A proline on a loop of the target, a bacterial nucleotidyltransferase domain-containing protein, sat among leucine and isoleucine side chains beside a helix. This largely nonpolar patch was the site for our nanobody. Every structure and outcome here was computed rather than measured, so the predicted effects on binding could be mistaken.

The target sequence: MAVSIAHYPVEELKKVISGIISKRLDIKRYRLFFFGSRGAAQGSYRSDIDIGIEGDNGIPYEVMYEIREDLENLPILYKLEIVDFKKVSPDFKKVALQNIEDIS

The starting nanobody: QVQLVESGGGVVQAGGSLRLSCAASGSLSDVNFLAWYRQAPGNVRRLVAAINIPYGYANYEDSVRGRFTISRDNAENTVSLQMNSLKPEDTAIYYCNVYKFSFGNGDIYTSWGQGTQVTVSS

Modelled complex:
Amino acid sequence: MAVSIAHYPVEELKKVISGIISKRLDIKRYRLFFFGSRGAAQGSYRSDIDIGIEGDNGIPYEVMYEIREDLENLPILYKLEIVDFKKVSPDFKKVALQNIEDIS
Amino acid sequence: QVQLVESGGGVVQAGGSLRLSCAASGSLSDVNFLAWYRQAPGNVRRLVAAINIPYGYANYEDSVRGRFTISRDNAENTVSLQMNSLKPEDTAIYYCNVYKFSFGNGDIYTSWGQGTQVTVSS
């Protein structure tokens, strides 16, 4: 299953996202993935892109804020949403993990 | 550090055309994105068009798709925005932007031009 992002090479997007996150976190200790409609290969032009991140522990709010700001500064026309999967409900996690595409 | 200088702004009637140009002081071959943003009075600066490097894919905000074209001239170290079928709502200060992420050390580099005014009369 592959994420469909119109007019942008998805493998290059994965590299940029990984790079931004690795500036703030030891990325080897986390799983990064697309999920939601993009993860199910059902994304539309201009839909938000949902990024999941999960490690052993939740990410401090200030670190997530800095990651979100770095992602918002990318000159791309999709809104990148990042979600810490250590801080979501079990029901949300169960549904979200049915259709994912690994970034890292 | 790359310095950017925009030109080509002006006053034009609705339906007219303008071509914005952005000259760079250094090479544009190693950046990740070249972009044009615009800022209308009282609003935040918003992305209008971007082109990724080295692949050359262009993306456009919905309100300008089909009317605006972003392009890059490698030989002249410039990025341009051809704006056709201009509307009063296109009135804004237009900014050129470069964005580079260094995968080796994680540094983010971005640079902005001074802006060029585009005014579209109805």

Numbering ran sequentially along each chain, with no antibody scheme. The binder's F33, L47, A50 and Y99 surrounded that proline, target P75, while CDR2 lay along target H7 to E12. Each step was compared with the best design so far, called the reference.

## Step 1: Two arginines

Predicted affinity after Y55->R/N59->R stood below that of the reference. Binder Y55 had rested on target P9 and E12, and binder N59 had hydrogen-bonded to the backbone of target H7. The variant could not be placed reliably, so any pairing of arginine with target E12 remained speculation.

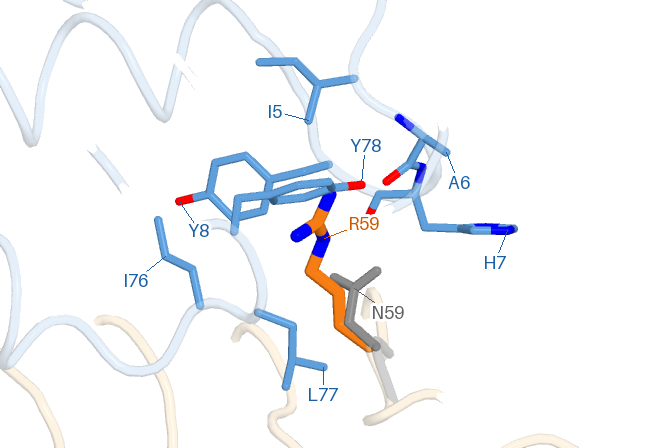
N59->R is overlaid on the earlier pose, with the old side chain gray, the new one orange, and target residues including H7, Y8 and L77 blue. Only one of the repeated predictions is pictured each time, with dashes for its possible hydrogen bonds; the text counts only contacts that most of the models share.

## Step 2: Positions 57 and 59

Modelled binding under Y57->L/N59->R was impaired. The binder's Y57 ring had covered target H7 and P9. No dependable pose emerged, though both setbacks so far shared an arginine in place of the small, hydrogen-bonding N59.

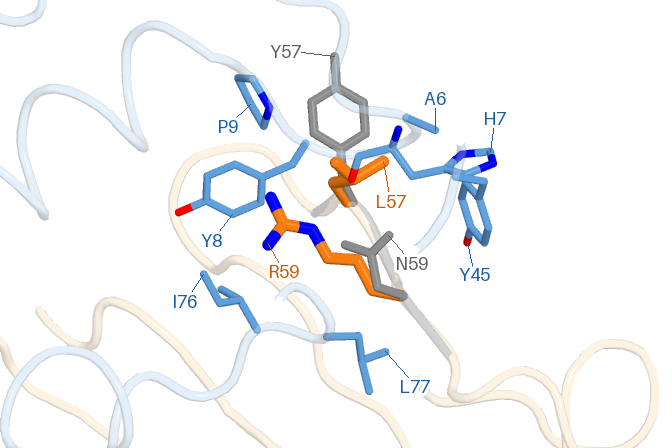
Y57->L/N59->R is overlaid on the earlier pose near target H7, Y8 and P9.

## Step 3: Positions 35 and 108

The computed outcome of A35->L/I108->Y was negative for binding. Binder A35 had only grazed target P75, and binder I108 had leaned on target D70. Both replacements added bulk, but with the geometry uncertain, crowding was only a guess.

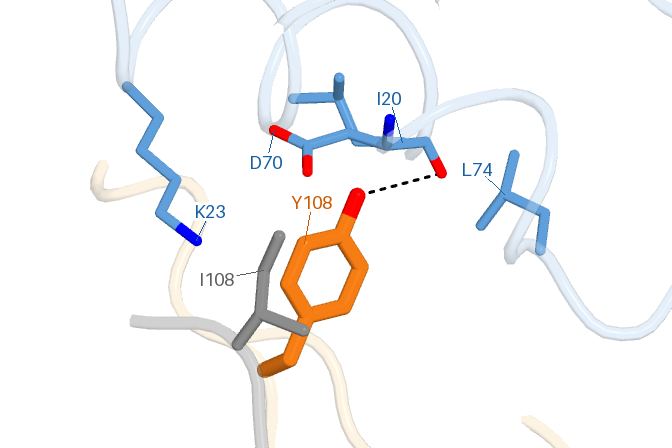
I108->Y is shown with target I20, K23, D70 and L74.

## Step 4: Two aromatic positions

F33->L/Y57->V put predicted affinity below the reference's. Binder F33 had touched target Y8, P75 and I76, and binder Y57 had met target H7 and P9. Flat rings stack well on prolines, so losing them may have mattered, although the new arrangement was unresolved.

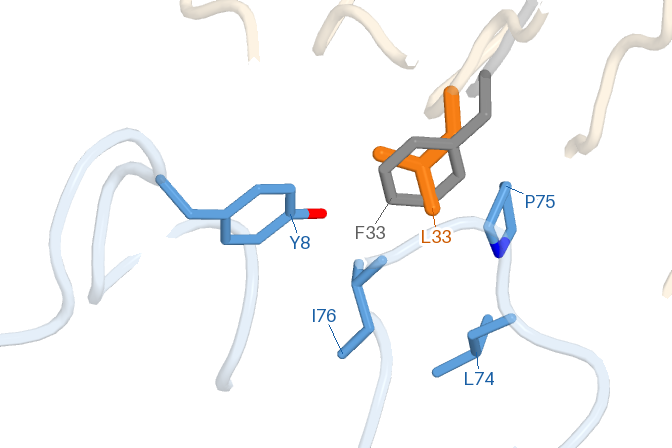
F33->L is shown among target Y8, L74, P75 and I76.

## Step 5: Serine at 108

Predicted binding under I108->S was roughly preserved, and the reference stayed. The pose was uncertain, but tolerance of a small polar residue suggested that the isoleucine's contact with target D70 contributed little.

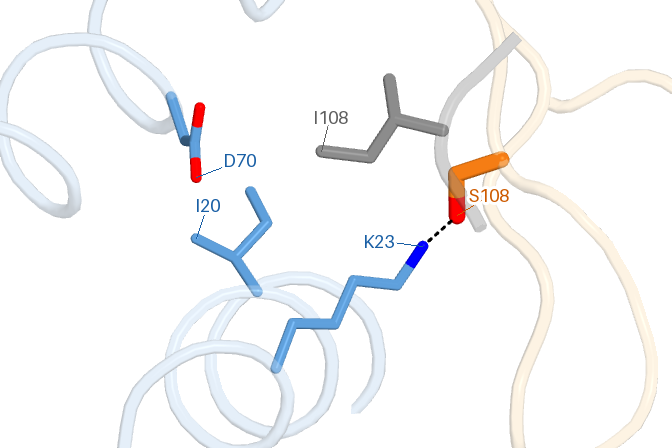
I108->S is shown beside target I20, K23 and D70.

## Step 6: Positions 33 and 108

For F33->L/I108->K, the calculation came out negative. Lysine might have paired with target D70, but there was no trustworthy structure to show it. As in step 4, removing the binder's ring from target P75 was a suspect, though never tested alone.

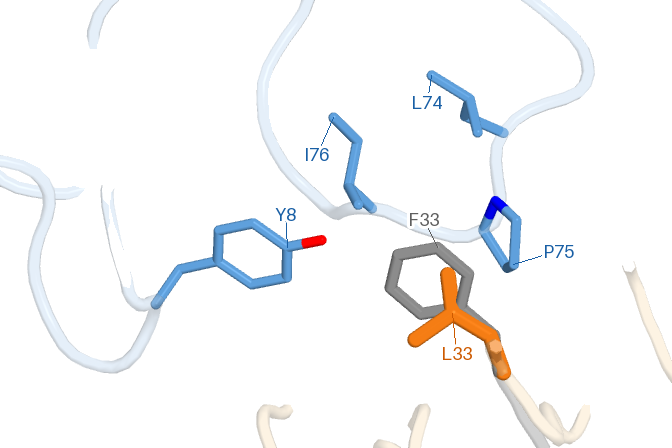
F33->L is overlaid on the earlier pose near target Y8, P75 and I76.

## Step 7: Tryptophan at 99

Predicted affinity after Y99->W rose above that of the starting design, making this the new reference. Tyrosine had reached target L74 and P75; tryptophan kept both and added V16 and I20 on the target helix. Its larger ring apparently bridged the two nonpolar surfaces, outweighing the contacts that binder F101 lost with target I20 and binder F103 with target V16.

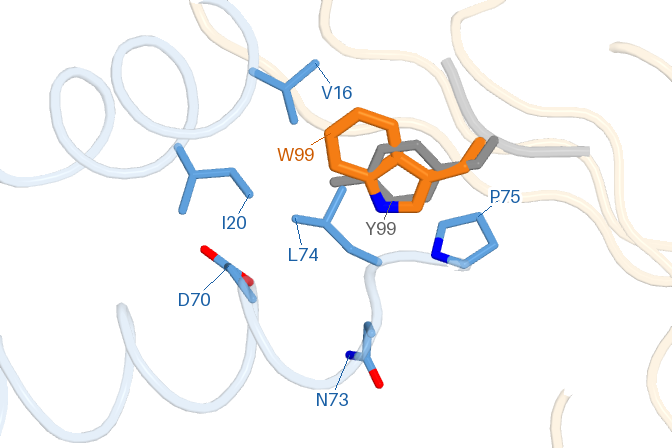
Y99->W is shown with target V16, I20, L74 and P75.

## Step 8: Positions 35 and 55

Modelled binding under A35->L/Y55->H was severely impaired. Binder A35 had sat at the edge of target P75, and binder Y55 against target P9 and E12. Without a credible pose the cause stayed open, although leucine at 35 had now accompanied two losses.

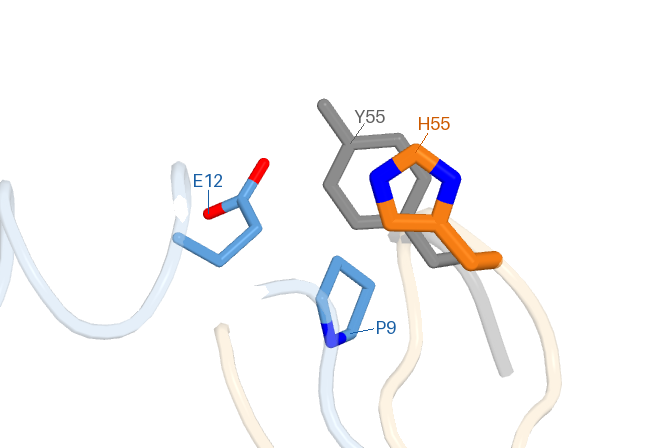
Y55->H is shown beside target P9 and E12.

## Step 9: Positions 52 and 103

The computed outcome of N52->M/F103->Y was strongly positive, and both were carried forward. Binder N52 had touched target Y8, whereas the longer, flexible methionine reached target P9, E12 and L13. At 103, packing against target K15 gave way to a hydrogen bond with its backbone, and binder N59 also gained target Y8. Either the nonpolar reach or the new hydroxyl could have driven the gain.

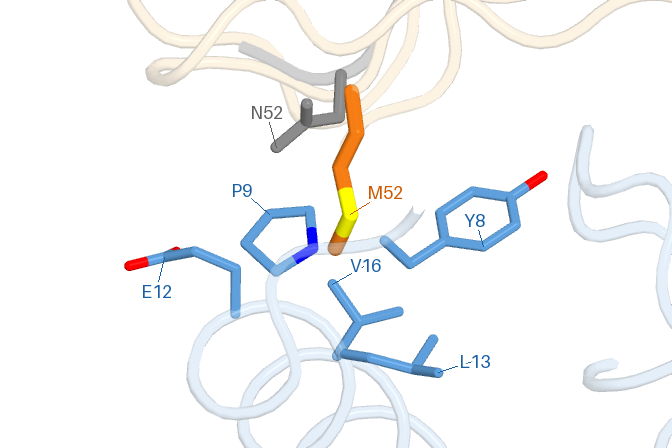
N52->M is shown with target Y8, P9, E12 and L13.

## Step 10: Phenylalanine at 57

Y57->F left expected affinity about level with the reference, which kept its tyrosine. The ring held on to target P9 but lost target H7, suggesting that the hydroxyl and the histidine contact were dispensable.

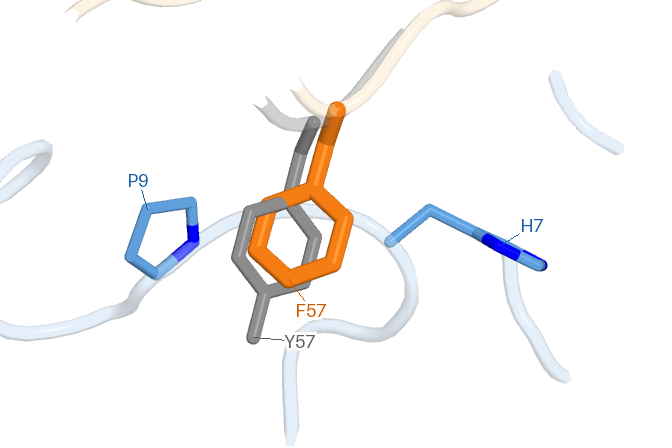
Y57->F is shown next to target H7 and P9.

## Step 11: Tyrosine at 33

Predicted binding under F33->Y was weakened. Phenylalanine had by now contacted target V16, L74, P75 and I76; tyrosine retained only L74 and P75. Binder N32 also lost target V16, and CDR2 contacts shifted. A hydroxyl probably fitted poorly in this nonpolar space.

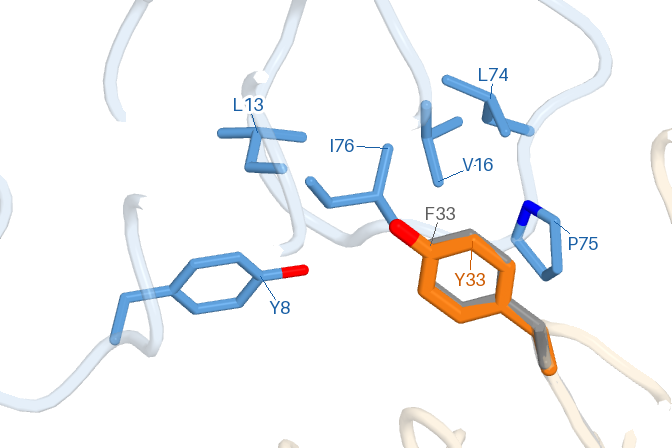
F33->Y is shown among target V16, L74, P75 and I76.

## Step 12: Positions 54 and 59

The calculation for P54->N/N59->H was sharply negative. Binder P54 had rested on target E12, while binder N59 had bonded to the target's H7 backbone and touched Y8. The variant had no reliable placement, leaving the loss unexplained, though every pair that altered N59 had fared worse.

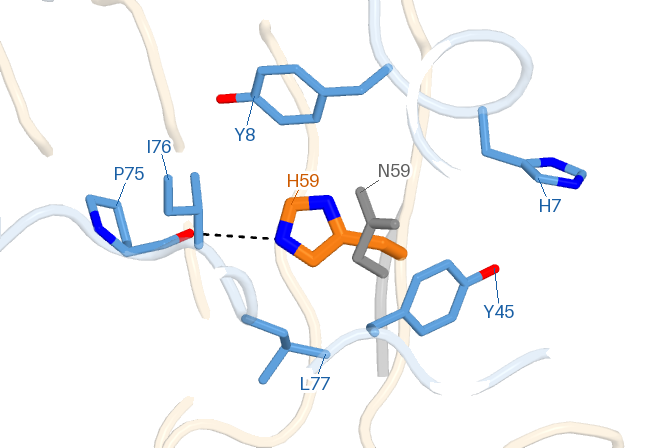
N59->H is shown with target H7, Y8, I76 and L77.

## Step 13: Valine at 55

Predicted affinity after Y55->V exceeded the reference's, and valine was kept. It met the same target residues as tyrosine, P9 and E12. Nearby, binder Y57 gained target Y8, and binder N59 traded target Y8 for L77. The compact side chain may have let CDR2 settle differently, since its own contacts did not explain the gain.

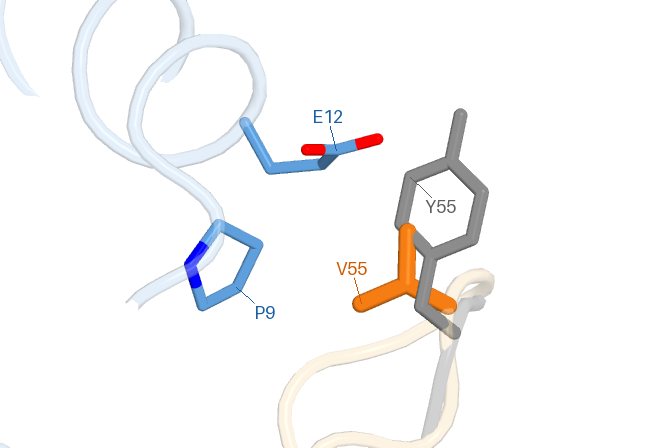
Y55->V is shown against target P9 and E12.

## Step 14: Two tyrosines

Modelled binding under V55->Y/W99->Y was greatly impaired. Position 55 kept its partners, but 99 lost target V16 and I20. Binder F101 regained target I20, while binder A50 lost target P75. This double reversal agreed with steps 7 and 13, without dividing the cost between the replacements.

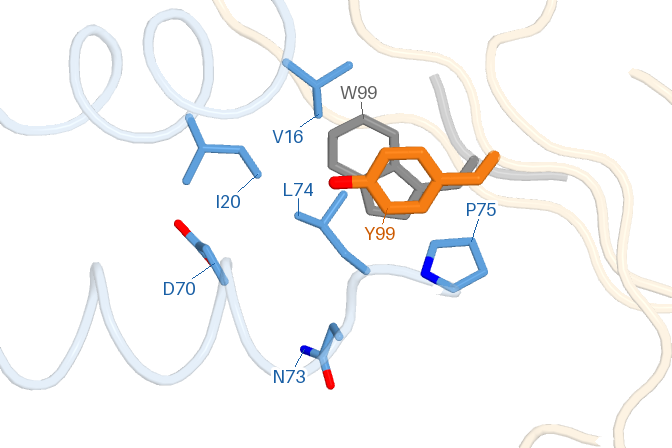
W99->Y is shown with target V16, I20, L74 and P75.

## Step 15: Positions 53 and 101

The computed outcome of I53->V/F101->L was positive, and both entered the reference. Neither residue at 53 made steady contact. At 101, phenylalanine had touched target G19, and leucine added target V16; binder P54 and Y103 gained packing on target E12 and K15, respectively. Branched leucine may have suited the helix better, but an indirect effect from 53 remained possible.

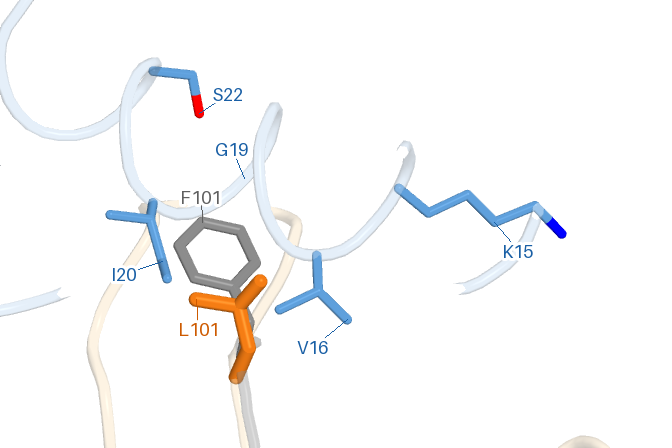
F101->L is shown near target K15, V16, G19 and I20.

## Step 16: Positions 54 and 101

Predicted affinity after P54->E/L101->I stood about level with the reference, so neither was adopted. Glutamate still touched target E12 despite their like charges. Isoleucine kept target G19 and exchanged V16 for I20, while binder Y37 gained target P75. Both replacements may have been tolerated, or their effects may have cancelled.

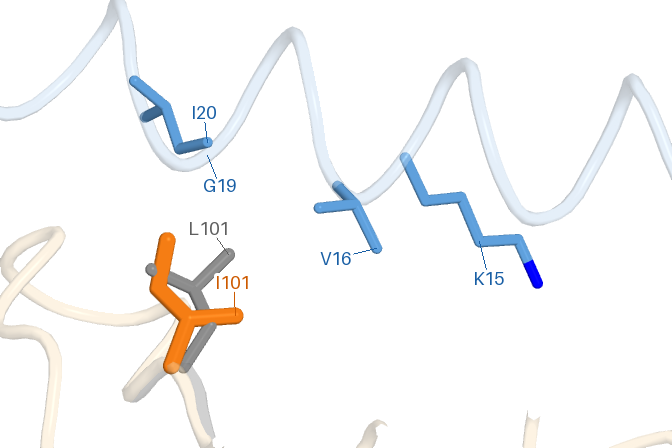
L101->I is shown near target V16, G19 and I20.

## The resulting design

The best design came from step 15 and carried N52->M/I53->V/Y55->V/Y99->W/F101->L/F103->Y. Its predicted binding was far better than at the start, and its interface was modelled with confidence.

Its sequence: QVQLVESGGGVVQAGGSLRLSCAASGSLSDVNFLAWYRQAPGNVRRLVAAIMVPVGYANYEDSVRGRFTISRDNAENTVSLQMNSLKPEDTAIYYCNVWKLSYGNGDIYTSWGQGTQVTVSS

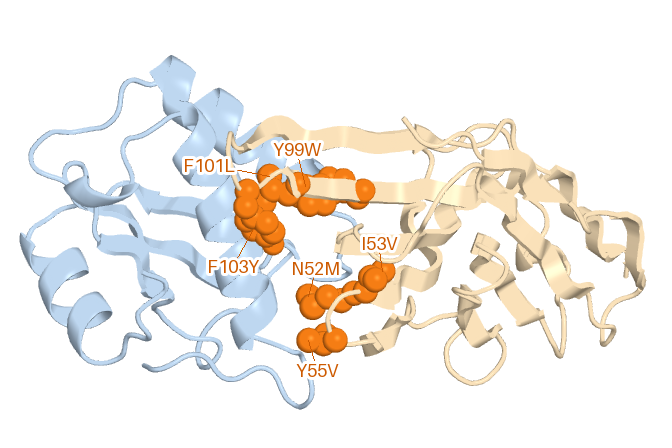
The final complex is shown with the target pale blue, the binder pale orange, and side chains that differ from the start as orange spheres.

So what did this target want from a binder? The predictions favored nonpolar coverage from its P75 loop to its V16 helix. On the binder, that meant tryptophan at 99 spanning both, phenylalanine at 33, and L47 and A50 against the loop. Around target P9, they favored compact valine at 55 and accepted either tyrosine or phenylalanine at 57. Methionine at 52, aliphatic leucine at 101 and tyrosine at 103 belonged to favorable pairs, so their individual worth remained unknown.

The predictions argued against a hydroxyl at binder position 33 and a return to tyrosine at 55 or 99. Less certainly, because these came only in pairs, they disfavored leucine at 33 or 35, an aliphatic residue at 57, and arginine or histidine at 55 or 59.